Researcher: The target is a putative pyridoxamine 5'-phosphate oxidase domain-containing protein from Actinomycetota: MAQVIEENGELVIRLSLREKIFALHGNPRAKAVDLIATTESENPWSKEVLRGVRAPGTGIPYLVLLGTMRFKSGKDFTAIYKRGPVRIYEFKAGEFKRWVVSI

The starting binder is a nanobody: EVQLVESGGGVVQPGGSLRLSCAASGFGSDAYYYYWYRQAAGIERELIAYIDNRRNTKYVDSVKGRFTISRDNSENTMYLQMNSLRAEDTGLYYCARGIGFSRNRPPSESEISHWGQGTLVTVSS

Folding the sequences together gives this model.
Amino acid sequence: MAQVIEENGELVIRLSLREKIFALHGNPRAKAVDLIATTESENPWSKEVLRGVRAPGTGIPYLVLLGTMRFKSGKDFTAIYKRGPVRIYEFKAGEFKRWVVSI
Amino acid sequence: EVQLVESGGGVVQPGGSLRLSCAASGFGSDAYYYYWYRQAAGIERELIAYIDNRRNTKYVDSVKGRFTISRDNSENTMYLQMNSLRAEDTGLYYCARGIGFSRNRPPSESEISHWGQGTLVTVSS
């Protein structure tokens, strides 16, 4: 399961090798100074949480959503497993607007 | 560099009260979770309380009802109000902060981003 850590002024989603393969992405990184908010959601499989379309990555509704979600103004990285809660990390800059990660 | 500095420790009689403070320098404190750990002599430090970025709190059973954690994001400061203190509460109290962990377990130490230096609490009797 993906784990978010902070090291050397960066936030990192630690992905296993299998997770990197299914996400078609290495460990996402963001500067800690760019983190502006964290929130939690009990219903990650909802339009309130998920936005855009998956490209690239792996998705099976209600089981896994692992990879990039793209929309008009940017992209989010998701690492969502089953129906459990997620934490949403919001950034002011960097590769992804948000990370959505099962907790 | 983010630094966490605890204060407010001291010597108190059983049944007394103390208020610990943890001042954080740096950025993004509203987005982080804050933790109080304690370490009695000869044992590993243990998580005793935390407060998330929405001010929801959780406590271990041994302090529940006696200790209250709070945070003032405008001053980047977290507090631990300790009431009804007992001899077994004696120890070194650390504040810590981190960004991600499972709700249903304590954070691993790798999930803690920053630690304070600790403040000593002695409950004499």

Numbering is sequential along each chain, with no antibody scheme. Where do they meet?

Modeller: Mostly on the target's strands. CDR1 reaches target E6, R87 and helical A32 and V33, CDR2 meets T38, and CDR3 spans from Q3 past L11 and Y89 to E40 and E42. All structures and outcomes here are computed predictions, with no binding measurements behind them.

Researcher: Round one combines F27M, N53D and G100A. Binder F27 rests on target A32 and V33, N53 hydrogen-bonds to T38, and G100 grazes V4, R87 and Y89. What happens to binding?

Modeller: It probably deteriorates sharply, and no reliable complex emerges. Lost aromatic packing, an acid near target E40 or crowding at binder position 100 could each contribute. The starting design remains the incumbent, the best so far.

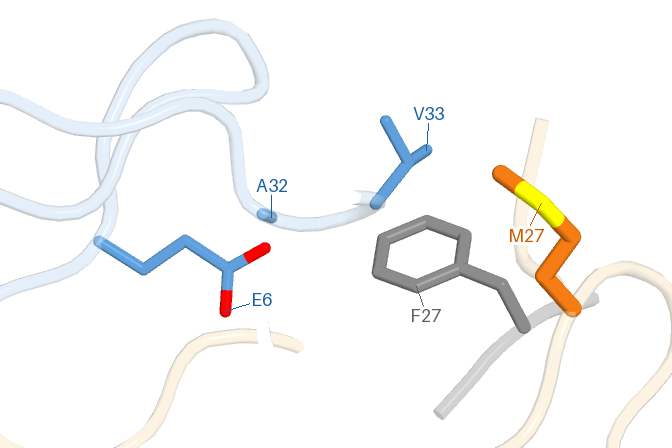
F27M is overlaid on the earlier pose, with the old side chain gray, the new orange, and target E6, A32 and V33 blue. Dashes in these pictures mark polar contacts in a single prediction; the text goes by what most predictions agree on, which may be fewer bonds.

Researcher: In CDR3, F101 makes a backbone hydrogen bond to target R87, and S102 brushes target I103. Is F101H with S102P expected to enhance or reduce affinity?

Modeller: It is expected to enhance it, and both substitutions carry forward. Those contacts persist, while binder I99 gains packing on target I5 and binder S108 bonds to Q3. Proline may stiffen the loop favorably, though neither substitution is isolated.

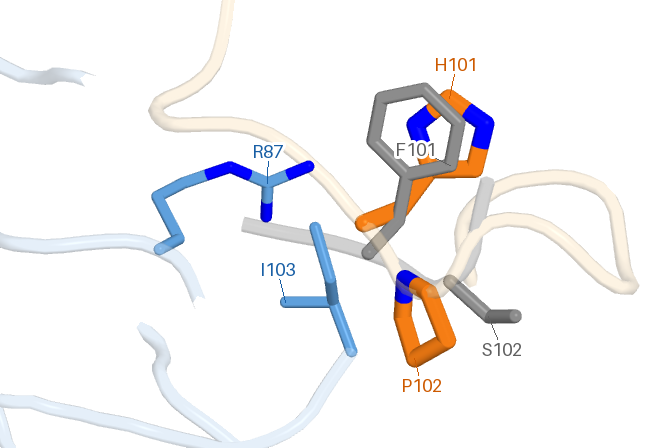
F101H and S102P are shown with target R87 and I103.

Researcher: Binder Y32 and S113 hydrogen-bond to target E6, while R103 forms salt bridges with E40 and E42 and lies against P85 and I103. How would Y32K, R103T and S113K change engagement?

Modeller: They are predicted to weaken it greatly, leaving no dependable pose. Lysines might seem suited to target E6, but disturbing both acidic sites together probably costs too much.

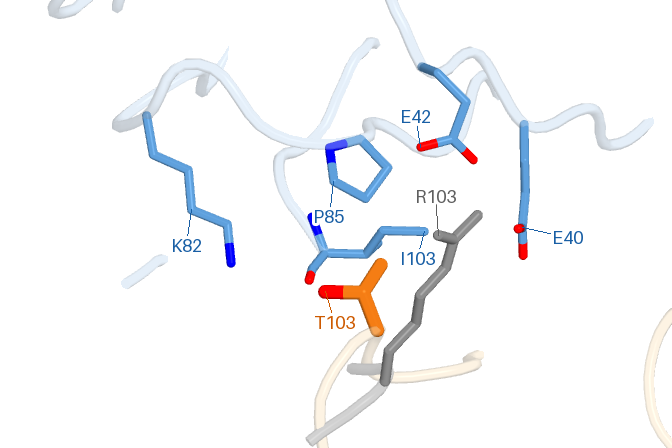
R103T is overlaid on the earlier pose beside target E40, E42, P85 and I103.

Researcher: S110 in CDR3 hydrogen-bonds to target Q3. Does the S110E variant bind less well than the incumbent?

Modeller: No, it is predicted to bind better, and becomes the incumbent. The glutamate forms a salt bridge with target R14, which plausibly outweighs losing the Q3 bond and binder I99's contact with I5.

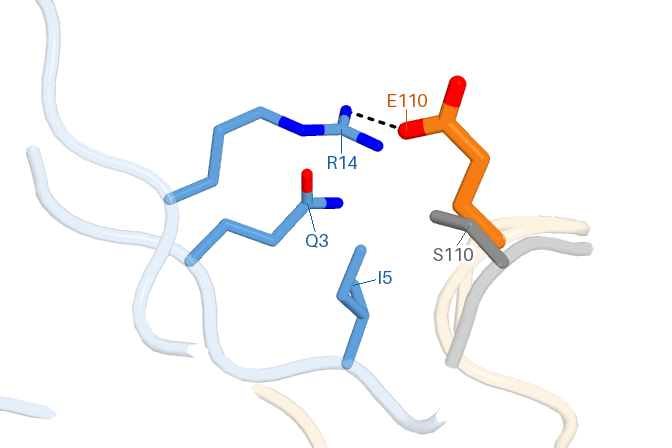
S110E is shown with target Q3, I5 and R14.

Researcher: I99 in CDR3 nestles against target V4, L11 and Y89, with a backbone hydrogen bond to Y89. Does binding survive I99L intact?

Modeller: Yes, predicted binding is about the same, so the incumbent stays. Leucine keeps everything except the Y89 packing, suggesting this hydrophobic patch tolerates different branching.

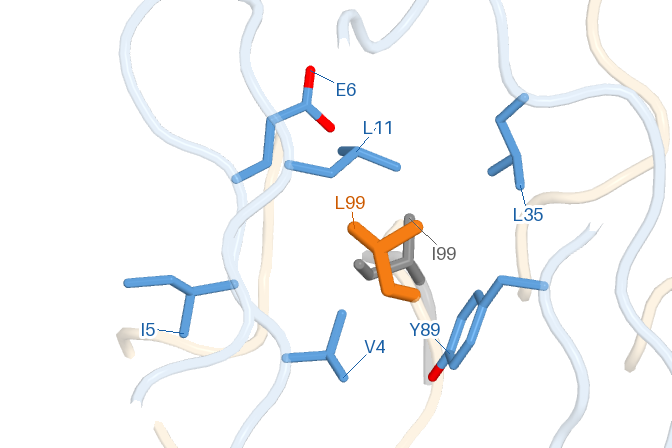
I99L is shown among target V4, I5, L11 and Y89.

Researcher: S108 in CDR3 hydrogen-bonds to target Q3. What happens to binding with S108T?

Modeller: It probably stays level, and serine is retained. Threonine makes the same bond, presumably because it also offers a hydroxyl.

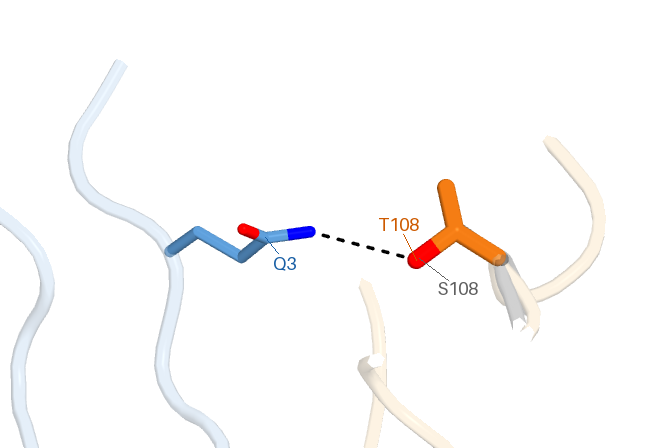
S108T is shown beside target Q3.

Researcher: Binder E110 pairs with target R14, and S113 touches and hydrogen-bonds to E6. Is E110S with S113T expected to enhance or reduce affinity?

Modeller: It is expected to reduce it greatly. S110 trades the salt bridge for target Q3 and I5. T113 touches E6 without bonding, and binder Y32 stops packing there. Undoing round four probably hurts, and threonine's methyl may add crowding.

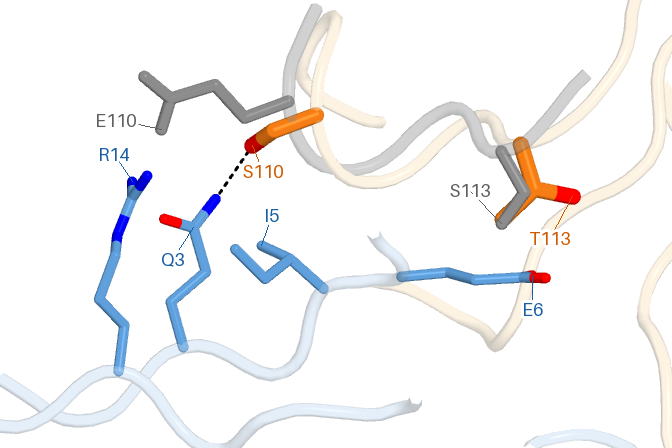
E110S and S113T are shown with target Q3, I5, E6 and R14.

Researcher: R103 in CDR3 bridges to target E40 and E42 and leans on P85 and I103. How would R103F change engagement?

Modeller: It weakens modelled engagement. The ring preserves the packing but cannot form salt bridges. Binder N53 and R54 pick up target E40 as Y33 lets go, apparently without compensating fully.

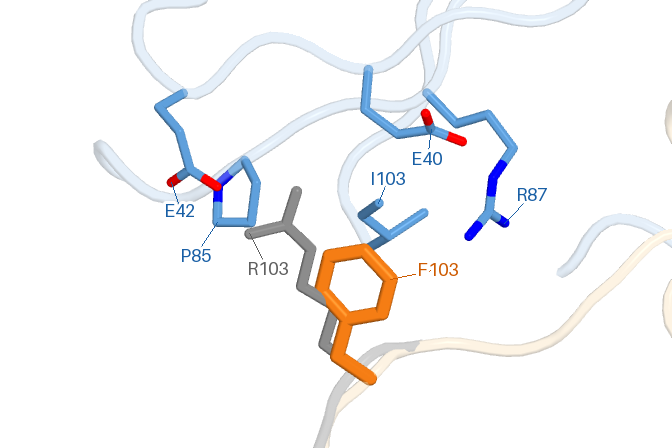
R103F is shown with target E40, E42, P85 and I103.

Researcher: G100 in CDR3 only skims target R87. Does the G100E variant bind less well than the incumbent?

Modeller: Yes, far less well in the prediction, with no convincing placement. Despite the nearby arginine, the loop may need glycine's small size or backbone freedom.

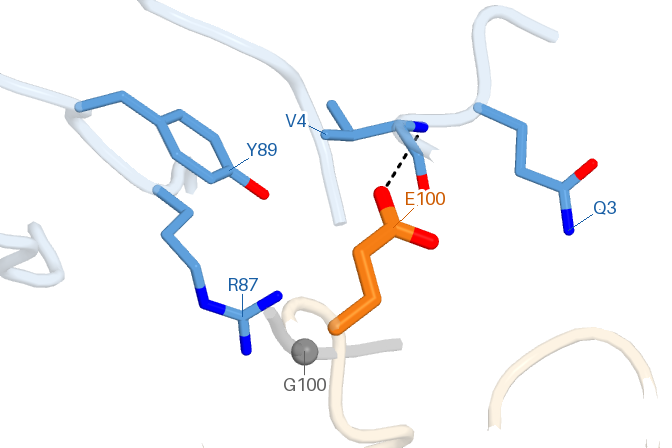
G100E is shown near target Q3, V4, R87 and Y89.

Researcher: Binder G28 has no stable contact, Y33 hydrogen-bonds to target E40 and R87 and rests on R87, and N53 bonds to T38's backbone. Does binding survive G28T, Y33W and N53F intact?

Modeller: Yes, and it is predicted to improve, so all three join the incumbent. F53 lies across target T38, T39 and E40, W33 rests on R87, and T28 makes no lasting contact. Binder D52 no longer sits close to the like-charged E40. Binder I99 exchanges target Y89 for I5, and P102 settles against I103. Broader aromatic packing and less repulsion may explain the gain, but no single substitution can be credited.

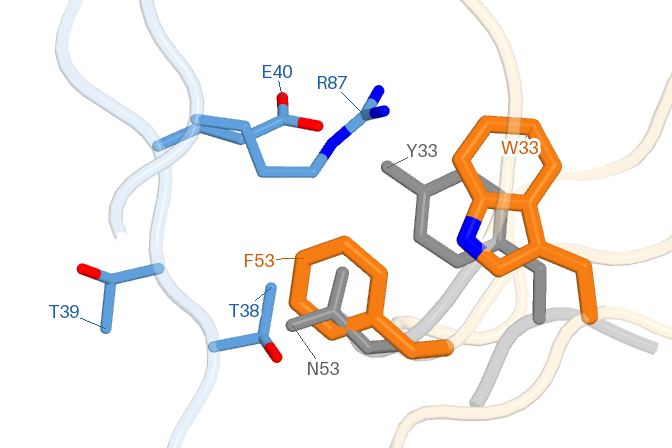
N53F and Y33W are shown with target T38, T39, E40 and R87.

Researcher: Binder S113 now simply rests against target E6. What happens to binding with S113R?

Modeller: It probably deteriorates severely. Arginine bonds to E6's backbone without forming a salt bridge. Binder F53 shifts from target E40 to A37, R103 loses a backbone bond with target I103, and E111 stops packing on Q3. The extra bulk may displace the wider interface.

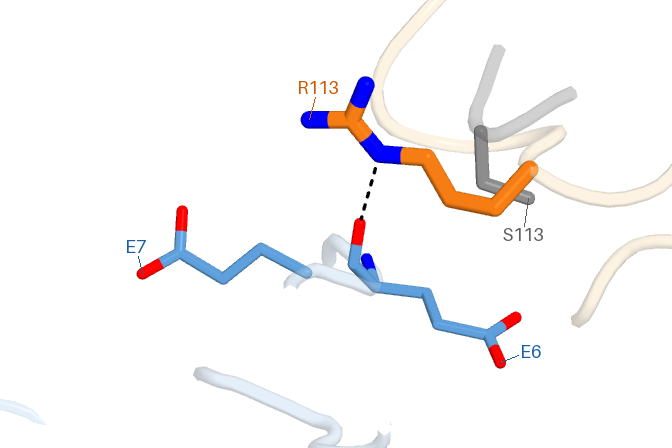
S113R is shown beside target E6 and E7.

Researcher: Binder G100 grazes target V4 and R87, and S108 bonds to Q3. Is G100E with S108T expected to enhance or reduce affinity?

Modeller: A large reduction is expected, with no credible complex. G100E is the likely cause, since it behaves this way alone, whereas S108T alone is neutral.

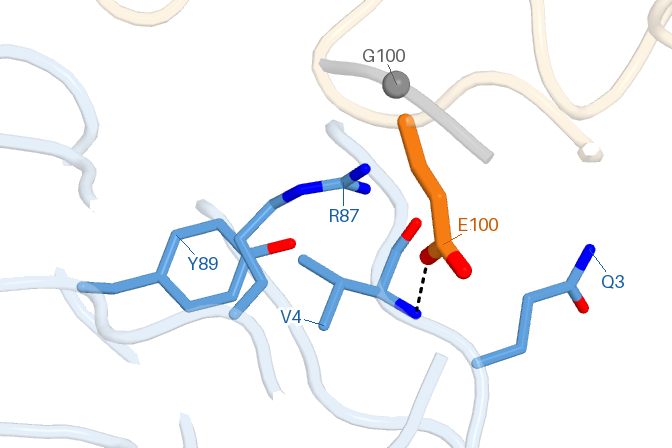
G100E is shown with target Q3, V4, R87 and Y89.

Researcher: Binder R103 has its salt bridges, its packing and that backbone bond to target I103. How would R103I change engagement?

Modeller: It weakens predicted engagement drastically. The isoleucine holds no steady contact. Being uncharged and short, it seems to miss even the packing that phenylalanine preserves.

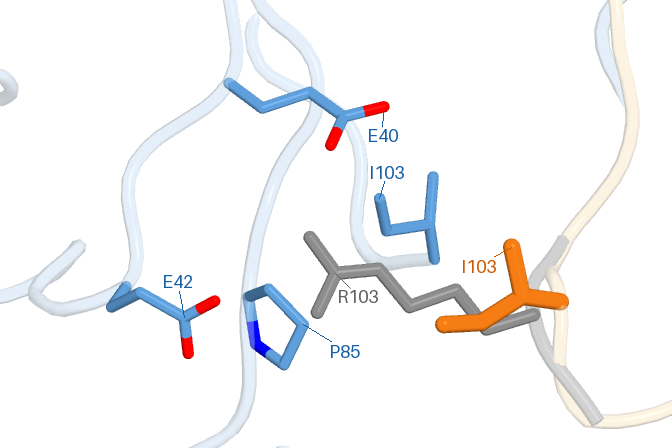
Binder substitution R103I is shown with target E40, E42, P85 and I103.

Researcher: F53 in CDR2 covers target T38, T39 and E40. Does the F53K variant bind less well than the incumbent?

Modeller: Yes, computed binding is far weaker, and the pose becomes uncertain. Lysine could in principle pair with E40, but this strand appears to favor a broad, flat partner.

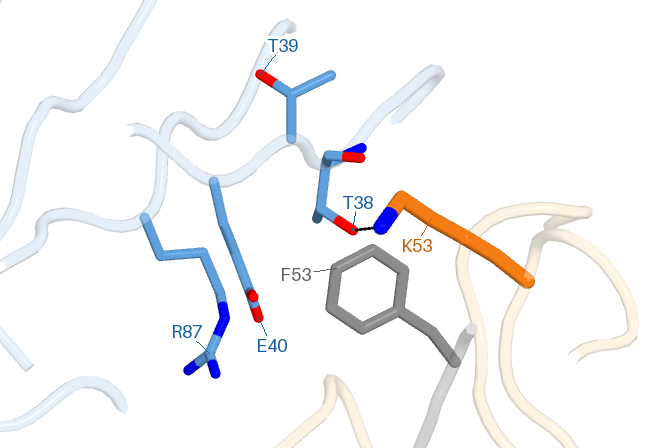
F53K is shown with target T38, T39, E40 and R87.

Researcher: Binder F53 covers that strand, I99 contacts target V4, I5 and L11, and S113 meets E6. Does binding survive F53A, I99V and S113R intact?

Modeller: No, it is predicted to weaken. A53 hardly reaches target T38. V99 touches L11 and Y89 and bonds to Y89 through its backbone. R113 bonds to E6's backbone, while binder Y32 loses E6. Binder A31 gains contacts along target I36 to T38, perhaps explaining why the loss is milder than with S113R alone.

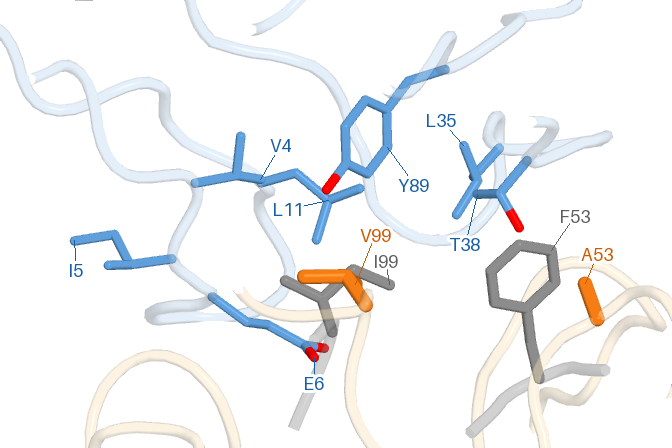
I99V and F53A are shown with target V4, I5, L11, T38 and Y89.

Researcher: Binder F27 sits on target A32 and V33, and I99 on V4, I5 and L11. What happens to binding with F27A and I99L?

Modeller: It probably deteriorates greatly, and no trustworthy pose remains. Since I99L is tolerated in round five, suspicion falls on removing the ring from the target's helix.

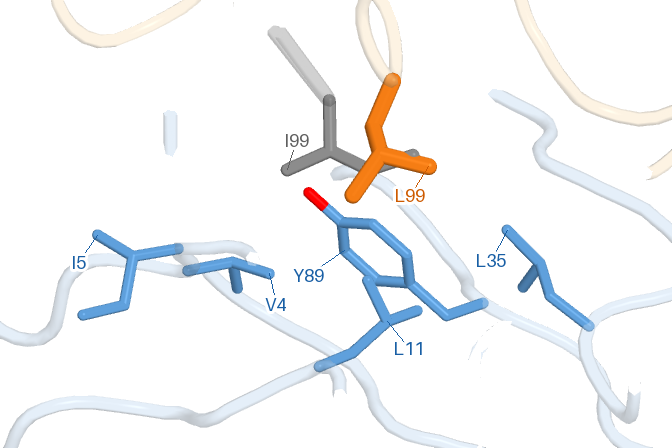
I99L is shown with target V4, I5, L11, L35 and Y89.

Researcher: E111 in CDR3 lies against target Q3 and hydrogen-bonds to it. Is E111S expected to enhance or reduce affinity?

Modeller: It is expected to reduce it. Serine scarcely reaches Q3, and binder S108 loses its bond there too. The longer glutamate may hold Q3 in place for both.

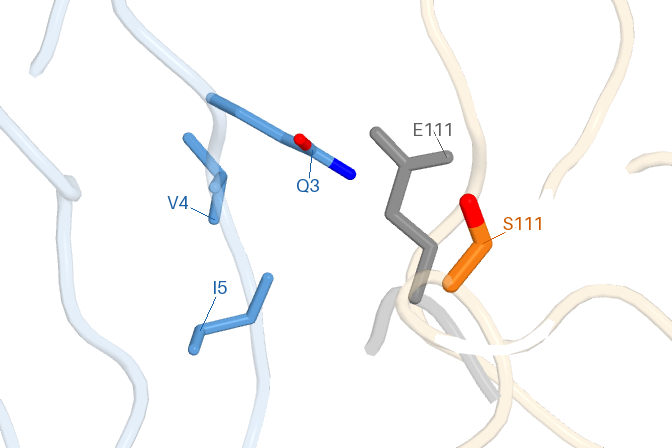
E111S is shown beside target Q3, V4 and I5.

Researcher: Binder F53 spans target T38 to E40, H101's backbone bonds to R87, and S113 touches E6. How would F53N, H101F and S113T change engagement?

Modeller: They weaken modelled engagement greatly. N53 hydrogen-bonds to T38, and the other two positions keep their contacts. Lost aromatic packing may contribute, but the contacts alone don't explain so large a drop.

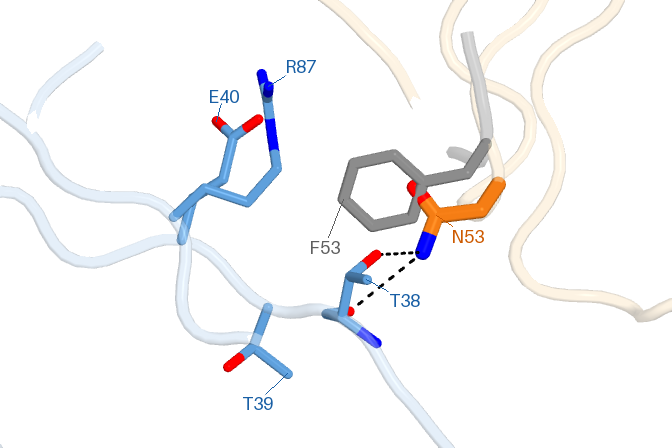
F53N is shown with target T38, T39, E40 and R87.

Researcher: Binder Y32 bonds to target E6, R103 to E40, E42 and I103, and E111 to Q3. Does a variant with Y32W, R103N and E111I bind less well than the incumbent?

Modeller: Yes, it is predicted to bind far less well, with no settled arrangement. Losing these polar anchors is the likely reason, consistent with the single substitutions at binder positions 103 and 111. Tryptophan's own effect is unresolved.

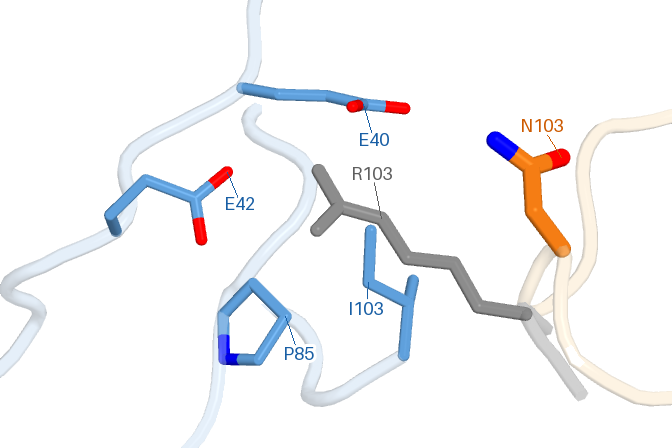
R103N is overlaid on the earlier pose beside target E40, E42, P85 and I103.

Researcher: Which design is best overall?

Modeller: The incumbent from round ten, predicted to bind far better than the start. It carries G28T, Y33W, N53F, F101H, S102P and S110E: EVQLVESGGGVVQPGGSLRLSCAASGFTSDAYWYYWYRQAAGIERELIAYIDFRRNTKYVDSVKGRFTISRDNSENTMYLQMNSLRAEDTGLYYCARGIGHPRNRPPSEEEISHWGQGTLVTVSS

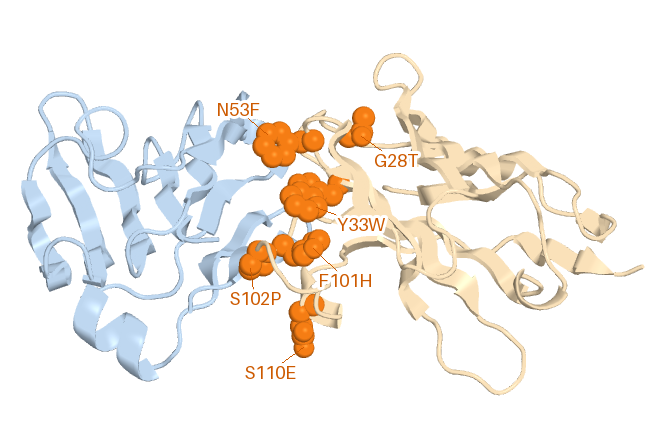
The whole final complex shows the target pale blue, the binder pale orange, and side chains differing from the start as orange spheres.

Researcher: What does this target want from a binder?

Modeller: The predictions favor hydrophobic packing combined with specific polar anchors. The packing comes from binder F27 on target A32 and V33, W33 on R87, F53 along T38 to E40, and isoleucine or leucine at 99 against V4 and L11. Binder H101 and P102 are favored as a pair.

Among the anchors, arginine at binder position 103 supplies both charge for target E40 and E42 and reach for packing. Binder E111 and a hydroxyl at 108 hold target Q3, while Y32 and a small serine at 113 meet E6. Glutamate is favored at binder position 110, although its bridge to target R14 is not among the final design's main contacts.

The predictions argue against replacing binder G100, enlarging S113 or shortening the side chains at 27, 53, 103 and 111. They also discourage adding a charge merely because its opposite lies nearby: G100E, F53K and S113R each sharply weaken predicted binding.